Client: An arginine stands out in this largely acidic site on the guanine nucleotide-binding protein alpha-13 subunit (gpa-13) of Caenorhabditis briggsae.

The target is: GCNSSSLNKLQVPEVRASRSNTPASQKSSDQSYSHIRLLLLGSAESGKTTVLEQVRLLYKQHFTESEYFHRRAFIYHNIFKCIKSLCRAMKMSDIGFADPINMGRSQSIIADEENHYGIFSKELAEKIKCIWADKSMQSLYARRSQFNLNDSAAYFLNNLDKINTLDYKPSDRDLIMAYVPTCGVQNVIFTASNQSFQLFDIGGQKIDRRKWATQYEGIDAIFFCLAISEYDQKMNEDMVTNRLDDALKLLETISEEPMFATTPIYLFLNEIDVFCEKLDVIPLSNYRKDFPGGDQDDALDFMENLAVAALGKRDKSLYRVYRCIAIDTQMMAELLSTVFKDIMKRKR

My starting nanobody is: EVQLVESGGGVVQPGGSLRLSCAASGFTFSSYALYWYRQAAGIERELIASISSGGRTNYVDSVKGRFTISRDNSENTMYLQMNSLRAEDTGLYYCARAPYGSSRTAFKLSGTSYDYWGQGTLVTVSS

Structure prediction before any mutation:
């Protein structure tokens, strides 16, 4: 959604009534249905939840009314967190608002500690609209890659009037653009190319990584999402650990896990649009001394090589690497079709 | 819906020049590598030039130094400037785009329904 990477760390109350998904620990004794079982991994900010939502959209999985309600709440929350993040960035930059009245509005937004899971009051909606419309804010937003923001923020902020109504129901595009934390274990059963698949997403549950292999026996392939735009970002938990390094270490751990020794890993190098825009103003060499320099294509090749290196000694036949923009539905439709066909070919 | 529309073909004398255009829609143009192919009568389509999302170009030997591929991401348009045209350059010229997410370098389309082609524009080089 309109999330920044910093927004993904906020612990939020879950607003949900029920789940329709089968638990990830369901035994392979259901093999009479011939499901190919996929495990979706990556950090909370990697875009893995967006990949799940793309699968739901592209393979026509319906949401219950309570699932729509849950997602709607997070759309309001995302909009508020996004404008708050932009207000903080404006303050840090010492750039003044074009309209001085917006300084007071901005300070009010920054000071507001509510989570805002519902329709905004007229007063709050007006503050958000006025701040967003400010010429200085628009100029700051043009540099959004420096804050690890993608196009989702403008998408929601430009549509606030439609969204801020009592009868608003999220569209398919709204669901893709929004960040909604995965609570619990979710799975989606779908059909692609006449083959049934089951995709498991391990959300915000506190599952010990040492228990992954024993809980998810029979996994046919792993989808691993990695946000390459995070090369300049630190973990909110300690403000020291580089987010990209942490994600690469997780990938290494998965690749070395004995239970997954023969399990193909499909790497999704996500946020290539943010990455490429960021390169113009935040040189990769400032954070990766091993980067030899070069143009945008060289930087993308370097990041791909870095991810492959994290796989260690894994046989080349047991991984594939894809560059993607998870919020781009056309791109993801093409990519996922290719991935599912590759997986089916392996199972023969 | 992904669409690619070529224009700019025509009849030209040997040694002449033409500039082909490929207008694109239905996808994030700036994120994709793009390709020019040509097809002479009775021959399979052949790759002649490619341009990466970042503007890196590549050419087959038969057109190097004579053809220049370029892109304008603000207009969602790719171009092929063809100079010093020869009779063997006669053919139907296609712009093409492969599915995204394949390996980092690919000179070949995937052969699937996610390879998108334009309708082609005819170039005839004759005196």
């Amino acid at each position: 959604g309109c999330n920044s990477s910093s927004l993904n760390k906020l612990q939020v109350p879950e607003v949900r009534a029920s789940r329709s998904n089968t638990p990830a620990s369901q035994k392979s004794s259901d093999q009479s249905y011939s499901h190919i079982r996929l495990l979706l991994l990556g950090s909370a900010e990697s875009g893995k939840t967006t990949v799940l939502e793309q699968v739901r959209l592209l393979y026509k999985q319906h949401f219950t009314e309570s699932e729509y309600f849950h997602r709607r709440a997070f759309i309001y929350h995302n909009i508020f967190k996004c404008i708050k993040s932009l207000c903080r960035a404006m303050k840090m930059s010492d750039i003044g608002f074009a309209d001085p009245i917006n300084m007071g509005r901005s300070q009010s937004i920054i000071a507001d500690e509510e989570n805002h899971y519902g329709i905004f009051s007229k007063e709050l909606a007006e503050k958000i609209k006025c701040i967003w419309a400010d010429k200085s804010m628009q100029s700051l937003y043009a540099r959004r890659s420096q804050f690890n923001l993608n196009d989702s923020a403008a998408y929601f902020l430009n549509n606030l009037d439609k969204i801020n109504t009592l009868d608003y129901k999220p569209s398919d595009r709204d669901l893709i653009m929004a960040y909604v934390p995965t609570c619990g274990v979710q799975n989606v059963i779908f059909t692609a190319s006449n083959q049934s698949f089951q995709l498991f997403d391990i959300g915000g549950q506190k599952i010990d990584r040492r228990k992954w292999a024993t809980q998810y026996e029979g996994i046919d392939a792993i989808f691993f999402c990695l946000a390459i735009s995070e090369y300049d970002q630190k973990m909110n938990e300690d403000m020291v650990t580089n987010r990209l390094d942490d994600a690469l270490k997780l990938l290494e751990t998965i690749s070395e896990e004995p239970m997954f020794a023969t399990t193909p890993i499909y790497l999704f190098l996500n946020e290539i649009d943010v990455f490429c825009e960021k390169l113009d103003v935040i040189p990769l060499s400032n954070y990766r001394k091993d980067f030899p320099g070069g143009d945008q294509d060289d930087a993308l090749d370097f990041m791909e090589n870095l991810a492959v290196a994290a796989l260690g000694k894994r046989d080349k036949s047991l991984y594939r690497v894809y560059r993607c923009i998870a919020i781009d539905t056309q791109m993801m439709a093409e990519l996922l079709s290719t991935v599912f066909k590759d997986i089916m070919k392996r199972k023969r | 819906e992904v669409q690619l529309v070529e224009s700019g073909g025509g009849v030209v004398q040997p040694g002449g020049s033409l500039r082909l255009s490929c207008a694109a829609s239905g996808f994030t143009f700036s994120s994709y590598a793009l390709y020019w192919y040509r097809q002479a009568a009775g021959i399979e389509r052949e790759l002649i030039a490619s341009i990466s999302s970042g503007g890196r170009t590549n050419y087959v030997d038969s057109v190097k130094g004579r053809f220049t591929i370029s892109r304008d991401n603000s207009e969602n348009t790719m171009y092929l400037q063809m100079n010093s045209l020869r009779a063997e350059d006669t053919g139907l010229y296609y712009c093409a785009r492969a599915p995204y997410g394949s390996s980092r370098t690919a000179f070949k389309l995937s052969g699937t329904s996610y390879d998108y082609w334009g309708q082609g524009t005819l170039v005839t080089v004759s005196s």

Consultant: Every structure and outcome here is a computed prediction, untested by experiment. Numbering is sequential along each chain, with no antibody scheme.

Client: Is the Arg56Ser + Tyr100Ser + Lys108Glu candidate worth synthesizing if my goal is tighter binding?

Consultant: No, it is predicted to bind far worse. In the starting binder, Arg56 in CDR2 forms salt bridges with target Asp295, Asp297 and Asp298. In CDR3, Tyr100 rests against target Arg323, Cys324 and Met331, while Lys108 has no stable partner. The candidate cannot be placed reliably, and the substitutions' effects cannot be separated here.

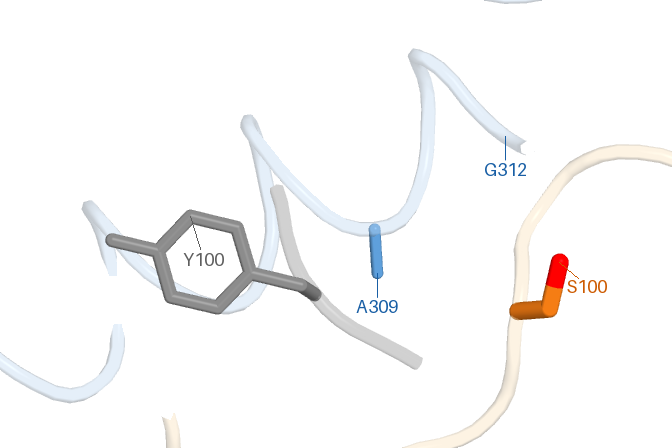
Tyr100Ser near target Ala309 and Gly312, with the old binder overlaid on the new pose, the old side chain gray, the new one orange and target residues blue. Here and below, any dashes link polar atoms that lie close in one sampled model; the text goes by what most predictions agree on, which may be fewer bonds.

Client: Could you help me understand how Ser31Tyr + Ser103Thr affects recognition of the target?

Consultant: Predicted recognition is essentially the same. In CDR1, Ser31 only grazes the target, whereas Tyr31 lies against its Asp273 and Ile325. Binder position 103, previously free, now meets target Leu300 and hydrogen-bonds to Arg323. However, the binder's Val2, Thr28 and Tyr32 lose contacts, perhaps cancelling the gains. The start remains the working design.

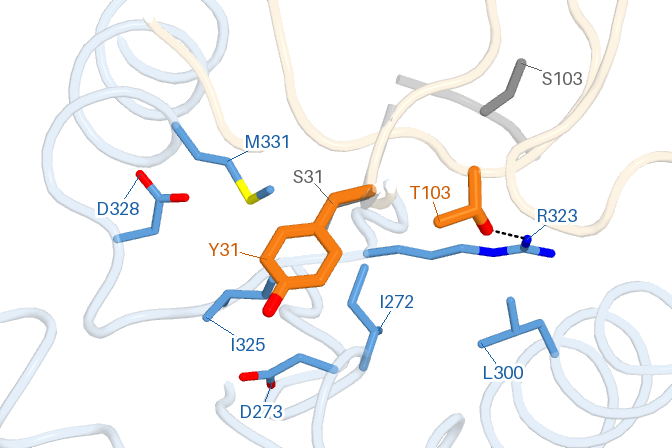
Ser31Tyr + Ser103Thr, with target Asp273, Leu300, Arg323 and Ile325.

Client: True or false: Arg56Ser alone makes the nanobody a weaker binder.

Consultant: True, it is predicted to be far weaker, with no dependable binding pose. Serine has neither the reach nor the positive charge to bridge the target's aspartate cluster, which probably explains the loss. This substitution could by itself account for the first candidate's result.

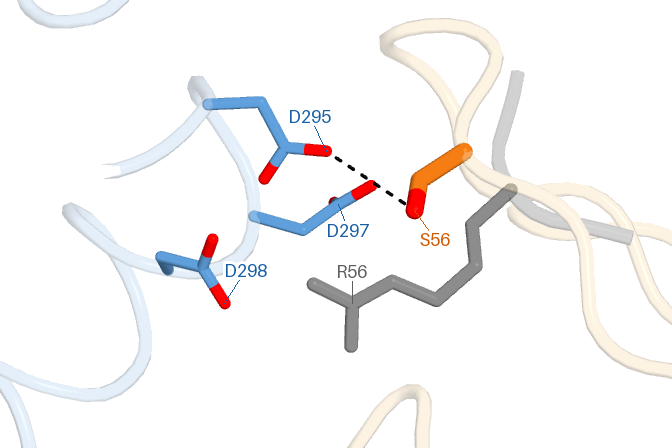
Arg56Ser, with target Asp295, Asp297 and Asp298.

Client: Is Ser53Thr + Ser103Thr worth making for tighter binding?

Consultant: Likely yes: predicted binding improves, and this becomes the working design. Binder position 53 goes from brushing target Asp297 to brushing Gln296 and Leu300 too, while position 103 has no lasting contact before or after. Each threonine adds a methyl group, but the contacts do not explain the gain.

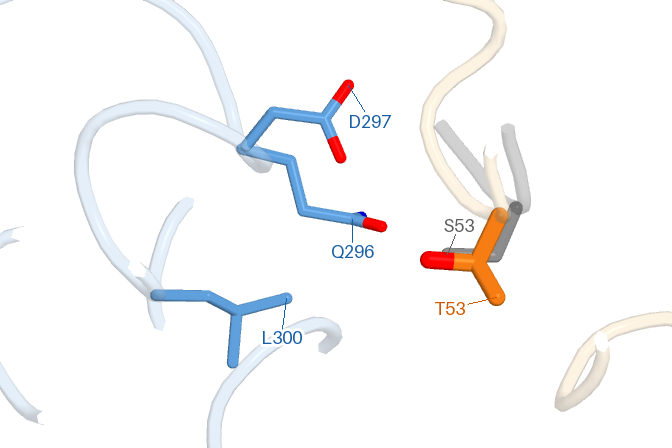
Ser53Thr, with target Gln296, Asp297 and Leu300.

Client: What does Tyr32Asn + Ser52His + Tyr100Asn + Tyr114Lys do to recognition?

Consultant: Modelled recognition suffers greatly. In the working design, binder Tyr32 and Tyr100 lean on target Met331, all three tyrosines contact target Glu334, and Ser52 hydrogen-bonds to target Asp297. The candidate finds no convincing pose. Stripping out aromatic surface while enlarging a small hydrogen-bonding residue may be too disruptive, though no single culprit is isolated.

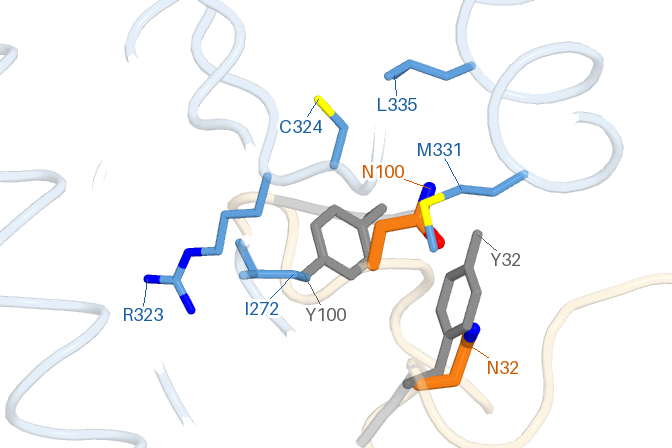
Tyr100Asn + Tyr32Asn, with the old binder overlaid on the new pose near target Arg323, Cys324 and Met331.

Client: True or false: Ser31Tyr + Thr53Ser + Tyr100Ser + Ser102Tyr + Lys108Gln weakens binding.

Consultant: False, predicted binding becomes far stronger, making this the working design. The pose shifts. Binder Ser100 gives up the tyrosine's contacts with target Arg323 and Cys324, sits against Met331 and Leu335, and hydrogen-bonds to Glu334. Binder Gly101 now bonds backbone to backbone with target Arg323, Thr103 reaches target Glu304, and Tyr31 covers target Asp273, Ile325 and Met331. The binder's Ser53, Tyr102 and Gln108 make little or no contact, and its Tyr32 and Tyr114 release target Glu334.

A smaller residue at 100 plausibly lets CDR3 settle against the target's strand, but the gain belongs to the whole set.

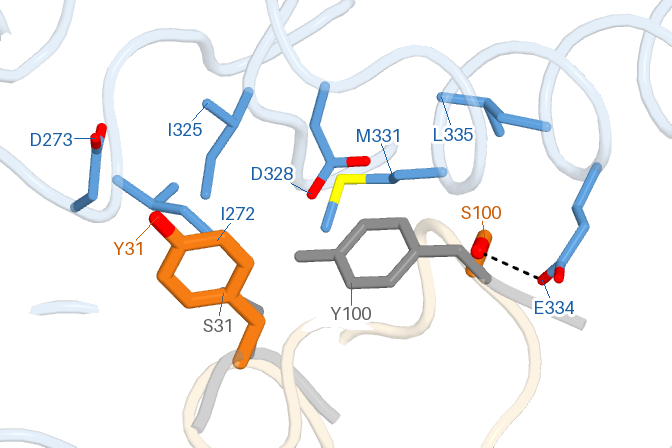
Tyr100Ser + Ser31Tyr, with target Asp273, Ile325, Met331, Glu334 and Leu335.

Client: For tighter binding, should I synthesize Gly26Gln + Arg97Tyr + Ser100Lys + Thr105Arg?

Consultant: No, it is expected to bind far worse, and its placement is uncertain. Binder Gly26 only skims target Gln330, but the other substitutions remove Arg97's salt bridge and Ser100's hydrogen bond to target Glu334, plus Thr105's hydrogen bond to target Glu304. New positive charges apparently cannot replace well-positioned partners, even on an acidic surface.

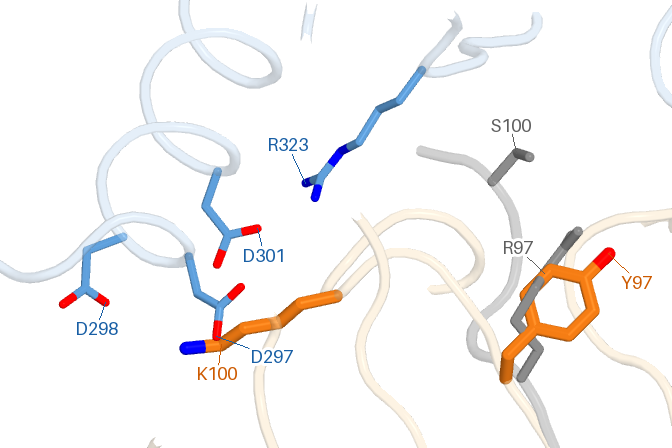
Ser100Lys + Arg97Tyr, with the old binder overlaid on the new pose near target Asp297, Asp298, Asp301 and Arg323.

Client: I wonder how Tyr102Ser + Thr105Tyr + Gly111Pro + Thr112Ser + Ser113Glu affects recognition.

Consultant: Recognition is predicted to improve, and all five carry forward. Binder position 105 trades its hydrogen bond to target Glu304 for a glancing contact with Asp297. Position 102 still just grazes target Arg323, and positions 111 to 113 stay unengaged. The new contacts come from binder Thr103, which meets target Val321 and makes a backbone hydrogen bond to Arg323, suggesting an indirect effect on loop shape.

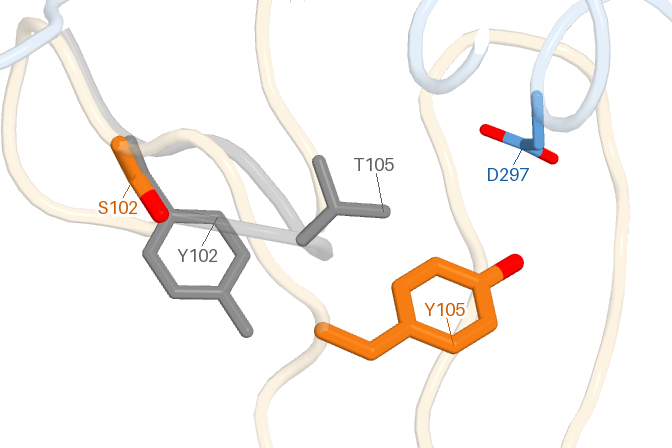
Thr105Tyr + Tyr102Ser, with the old binder overlaid on the new pose near target Asp297.

Client: True or false: Arg97Asn + Ser100Tyr + Thr103His gives a weaker binder.

Consultant: True, far weaker in the prediction, with no trustworthy pose. Binder Arg97 and Ser100 both hold target Glu334 in the working design, and Thr103 fits against target Glu304 and Val321. Asparagine cannot keep the salt bridge, and the two rings may crowd the shifted loop, although tyrosine at 100 fits the starting pose.

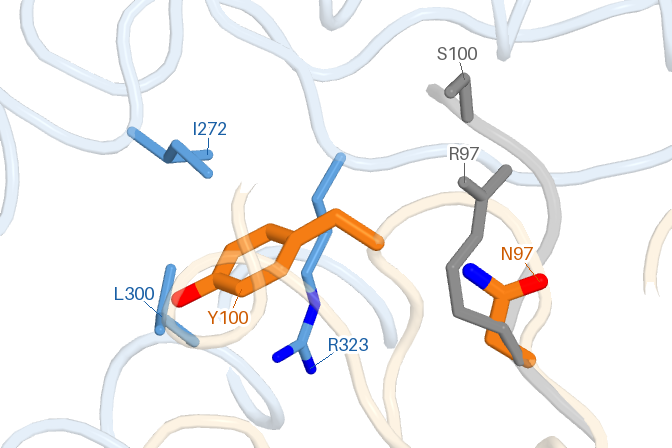
Ser100Tyr + Arg97Asn, with the old binder overlaid on the new pose near target Ile272, Leu300 and Arg323.

Client: Would Ser52Thr + Ser53Arg + Tyr105Thr be worth synthesizing?

Consultant: Probably not; computed binding looks about unchanged, so the working design stays. Binder Thr52 keeps the hydrogen bond to target Asp297 and adds packing, Arg53 reaches target Cys276, and Thr105 drops a faint contact. Meanwhile binder Arg56 loses its bridge to target Asp297, and Thr103 its bond to target Arg323, so gains and losses may balance.

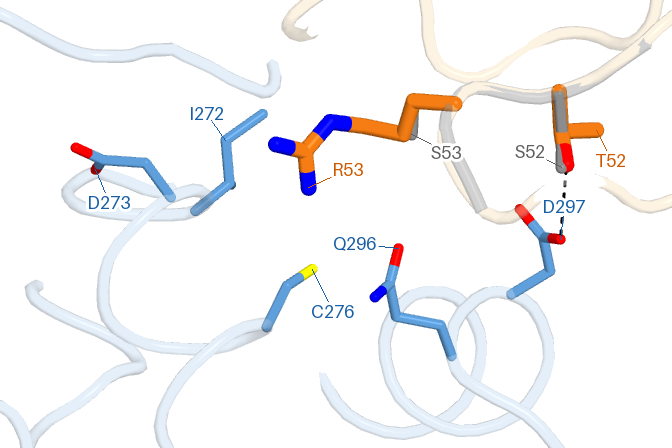
Ser53Arg + Ser52Thr, with target Cys276, Gln296 and Asp297.

Client: How well is the target recognised after Tyr32Leu + Gly101Gln + Thr103Asn?

Consultant: Predicted recognition suffers badly. Binder Leu32 loses the tyrosine's contact with target Met331. Gln101 reaches target Tyr322 and Thr338, while Asn103 engages target Arg323 but leaves Glu304 and Val321. Binder Ser100 and Tyr116 both lose hydrogen bonds to target Glu334. The added contacts, including some from binder Tyr31, seem poor compensation.

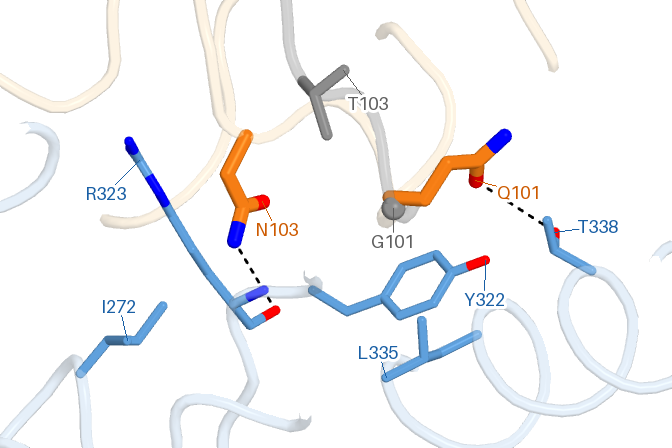
Thr103Asn + Gly101Gln, with the old binder overlaid on the new pose near target Tyr322, Arg323 and Thr338.

Client: True or false: Ser30Arg + Asn58Tyr + Tyr105Thr loosens binding.

Consultant: False, modelled binding becomes slightly stronger, and the working design takes all three. Binder Arg30 just reaches target Glu277, unlike the serine, and neighbouring Tyr31 gains a hydrogen bond to that glutamate. Binder Tyr58 and Thr105 have no regular partners. The small gain may come from CDR1 better complementing this acidic patch.

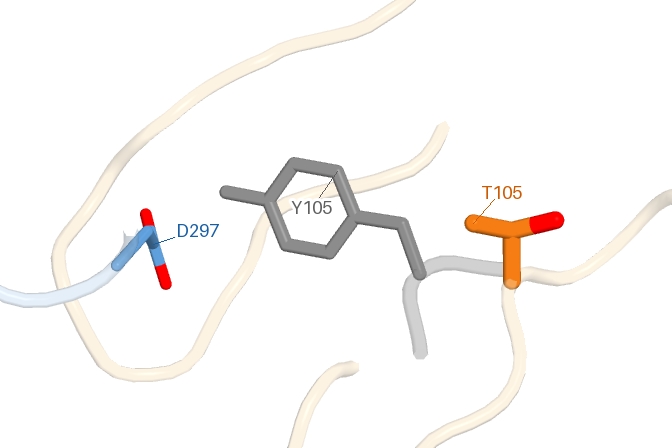
Tyr105Thr, with target Asp297.

Client: Is Gly54Gln worth making if I want tighter binding?

Consultant: No, it is predicted to bind worse. In CDR2, Gly54 lightly touches target Gln296 and Asp297, and glutamine presses against both. Yet hydrogen bonds vanish between binder Ser53 and target Gln296, and between binder Tyr31 and target Glu277. The added bulk probably nudges the binder out of alignment.

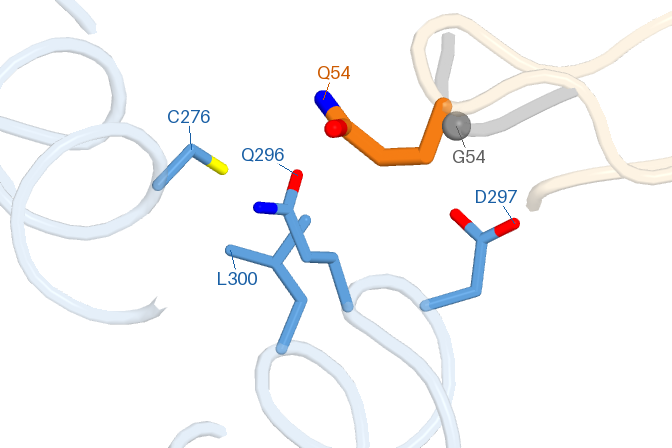
Gly54Gln, with target Cys276, Gln296, Asp297 and Leu300.

Client: Help me understand the effect of Tyr32Gly + Gly101Trp on recognition.

Consultant: Recognition is expected to suffer. Binder Trp101 keeps the backbone bond to target Arg323 and spreads over Tyr322, Glu334, Leu335 and Thr338. But binder position 32 loses target Met331, and hydrogen bonds break from Ser100 to target Glu334 and from Tyr31 to target Glu277. Either substitution could be responsible.

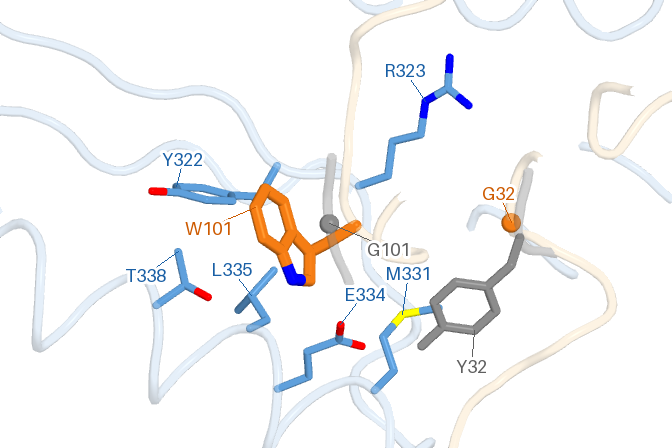
Gly101Trp + Tyr32Gly, with target Tyr322, Arg323, Met331 and Glu334.

Client: Which design comes out best overall?

Consultant: The working design, which carries Ser30Arg + Ser31Tyr + Asn58Tyr + Tyr100Ser + Ser103Thr + Lys108Gln + Gly111Pro + Thr112Ser + Ser113Glu. It is predicted to bind far better than the start, with a confidently modelled interface.

Its sequence is: EVQLVESGGGVVQPGGSLRLSCAASGFTFRYYALYWYRQAAGIERELIASISSGGRTYYVDSVKGRFTISRDNSENTMYLQMNSLRAEDTGLYYCARAPSGSTRTAFQLSPSEYDYWGQGTLVTVSS

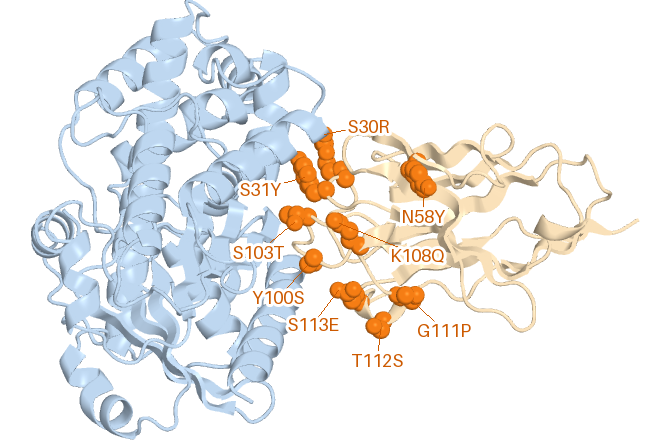
The whole final complex, with the target pale blue, the binder pale orange and side chains that differ from the start as orange spheres.

Client: So what does this target want from a binder?

Consultant: The predictions most clearly favor arginine at binder position 56, facing target Asp295, Asp297 and Asp298. Nearby, they favor glycine at 54, and small hydroxyl side chains at 52 and 53 supply hydrogen bonds.

The remaining preferences are inferred from combined substitutions. Target Glu334 is served by binder Arg97, Ser100 and Tyr116. The strand around target Arg323 suits a compact CDR3, with Gly101 pairing through its backbone and Thr103 also bonding to target Glu304. In CDR1, aromatic Tyr31 engages target Asp273, Glu277 and Ile325, while Tyr32 covers target Met331.

The predictions argue against removing binder Arg56, Arg97 or the ring at 32, and against adding bulk at 54, 100, 101 or 103. A larger side chain can touch more of this target and still lower predicted affinity, probably by displacing existing hydrogen bonds.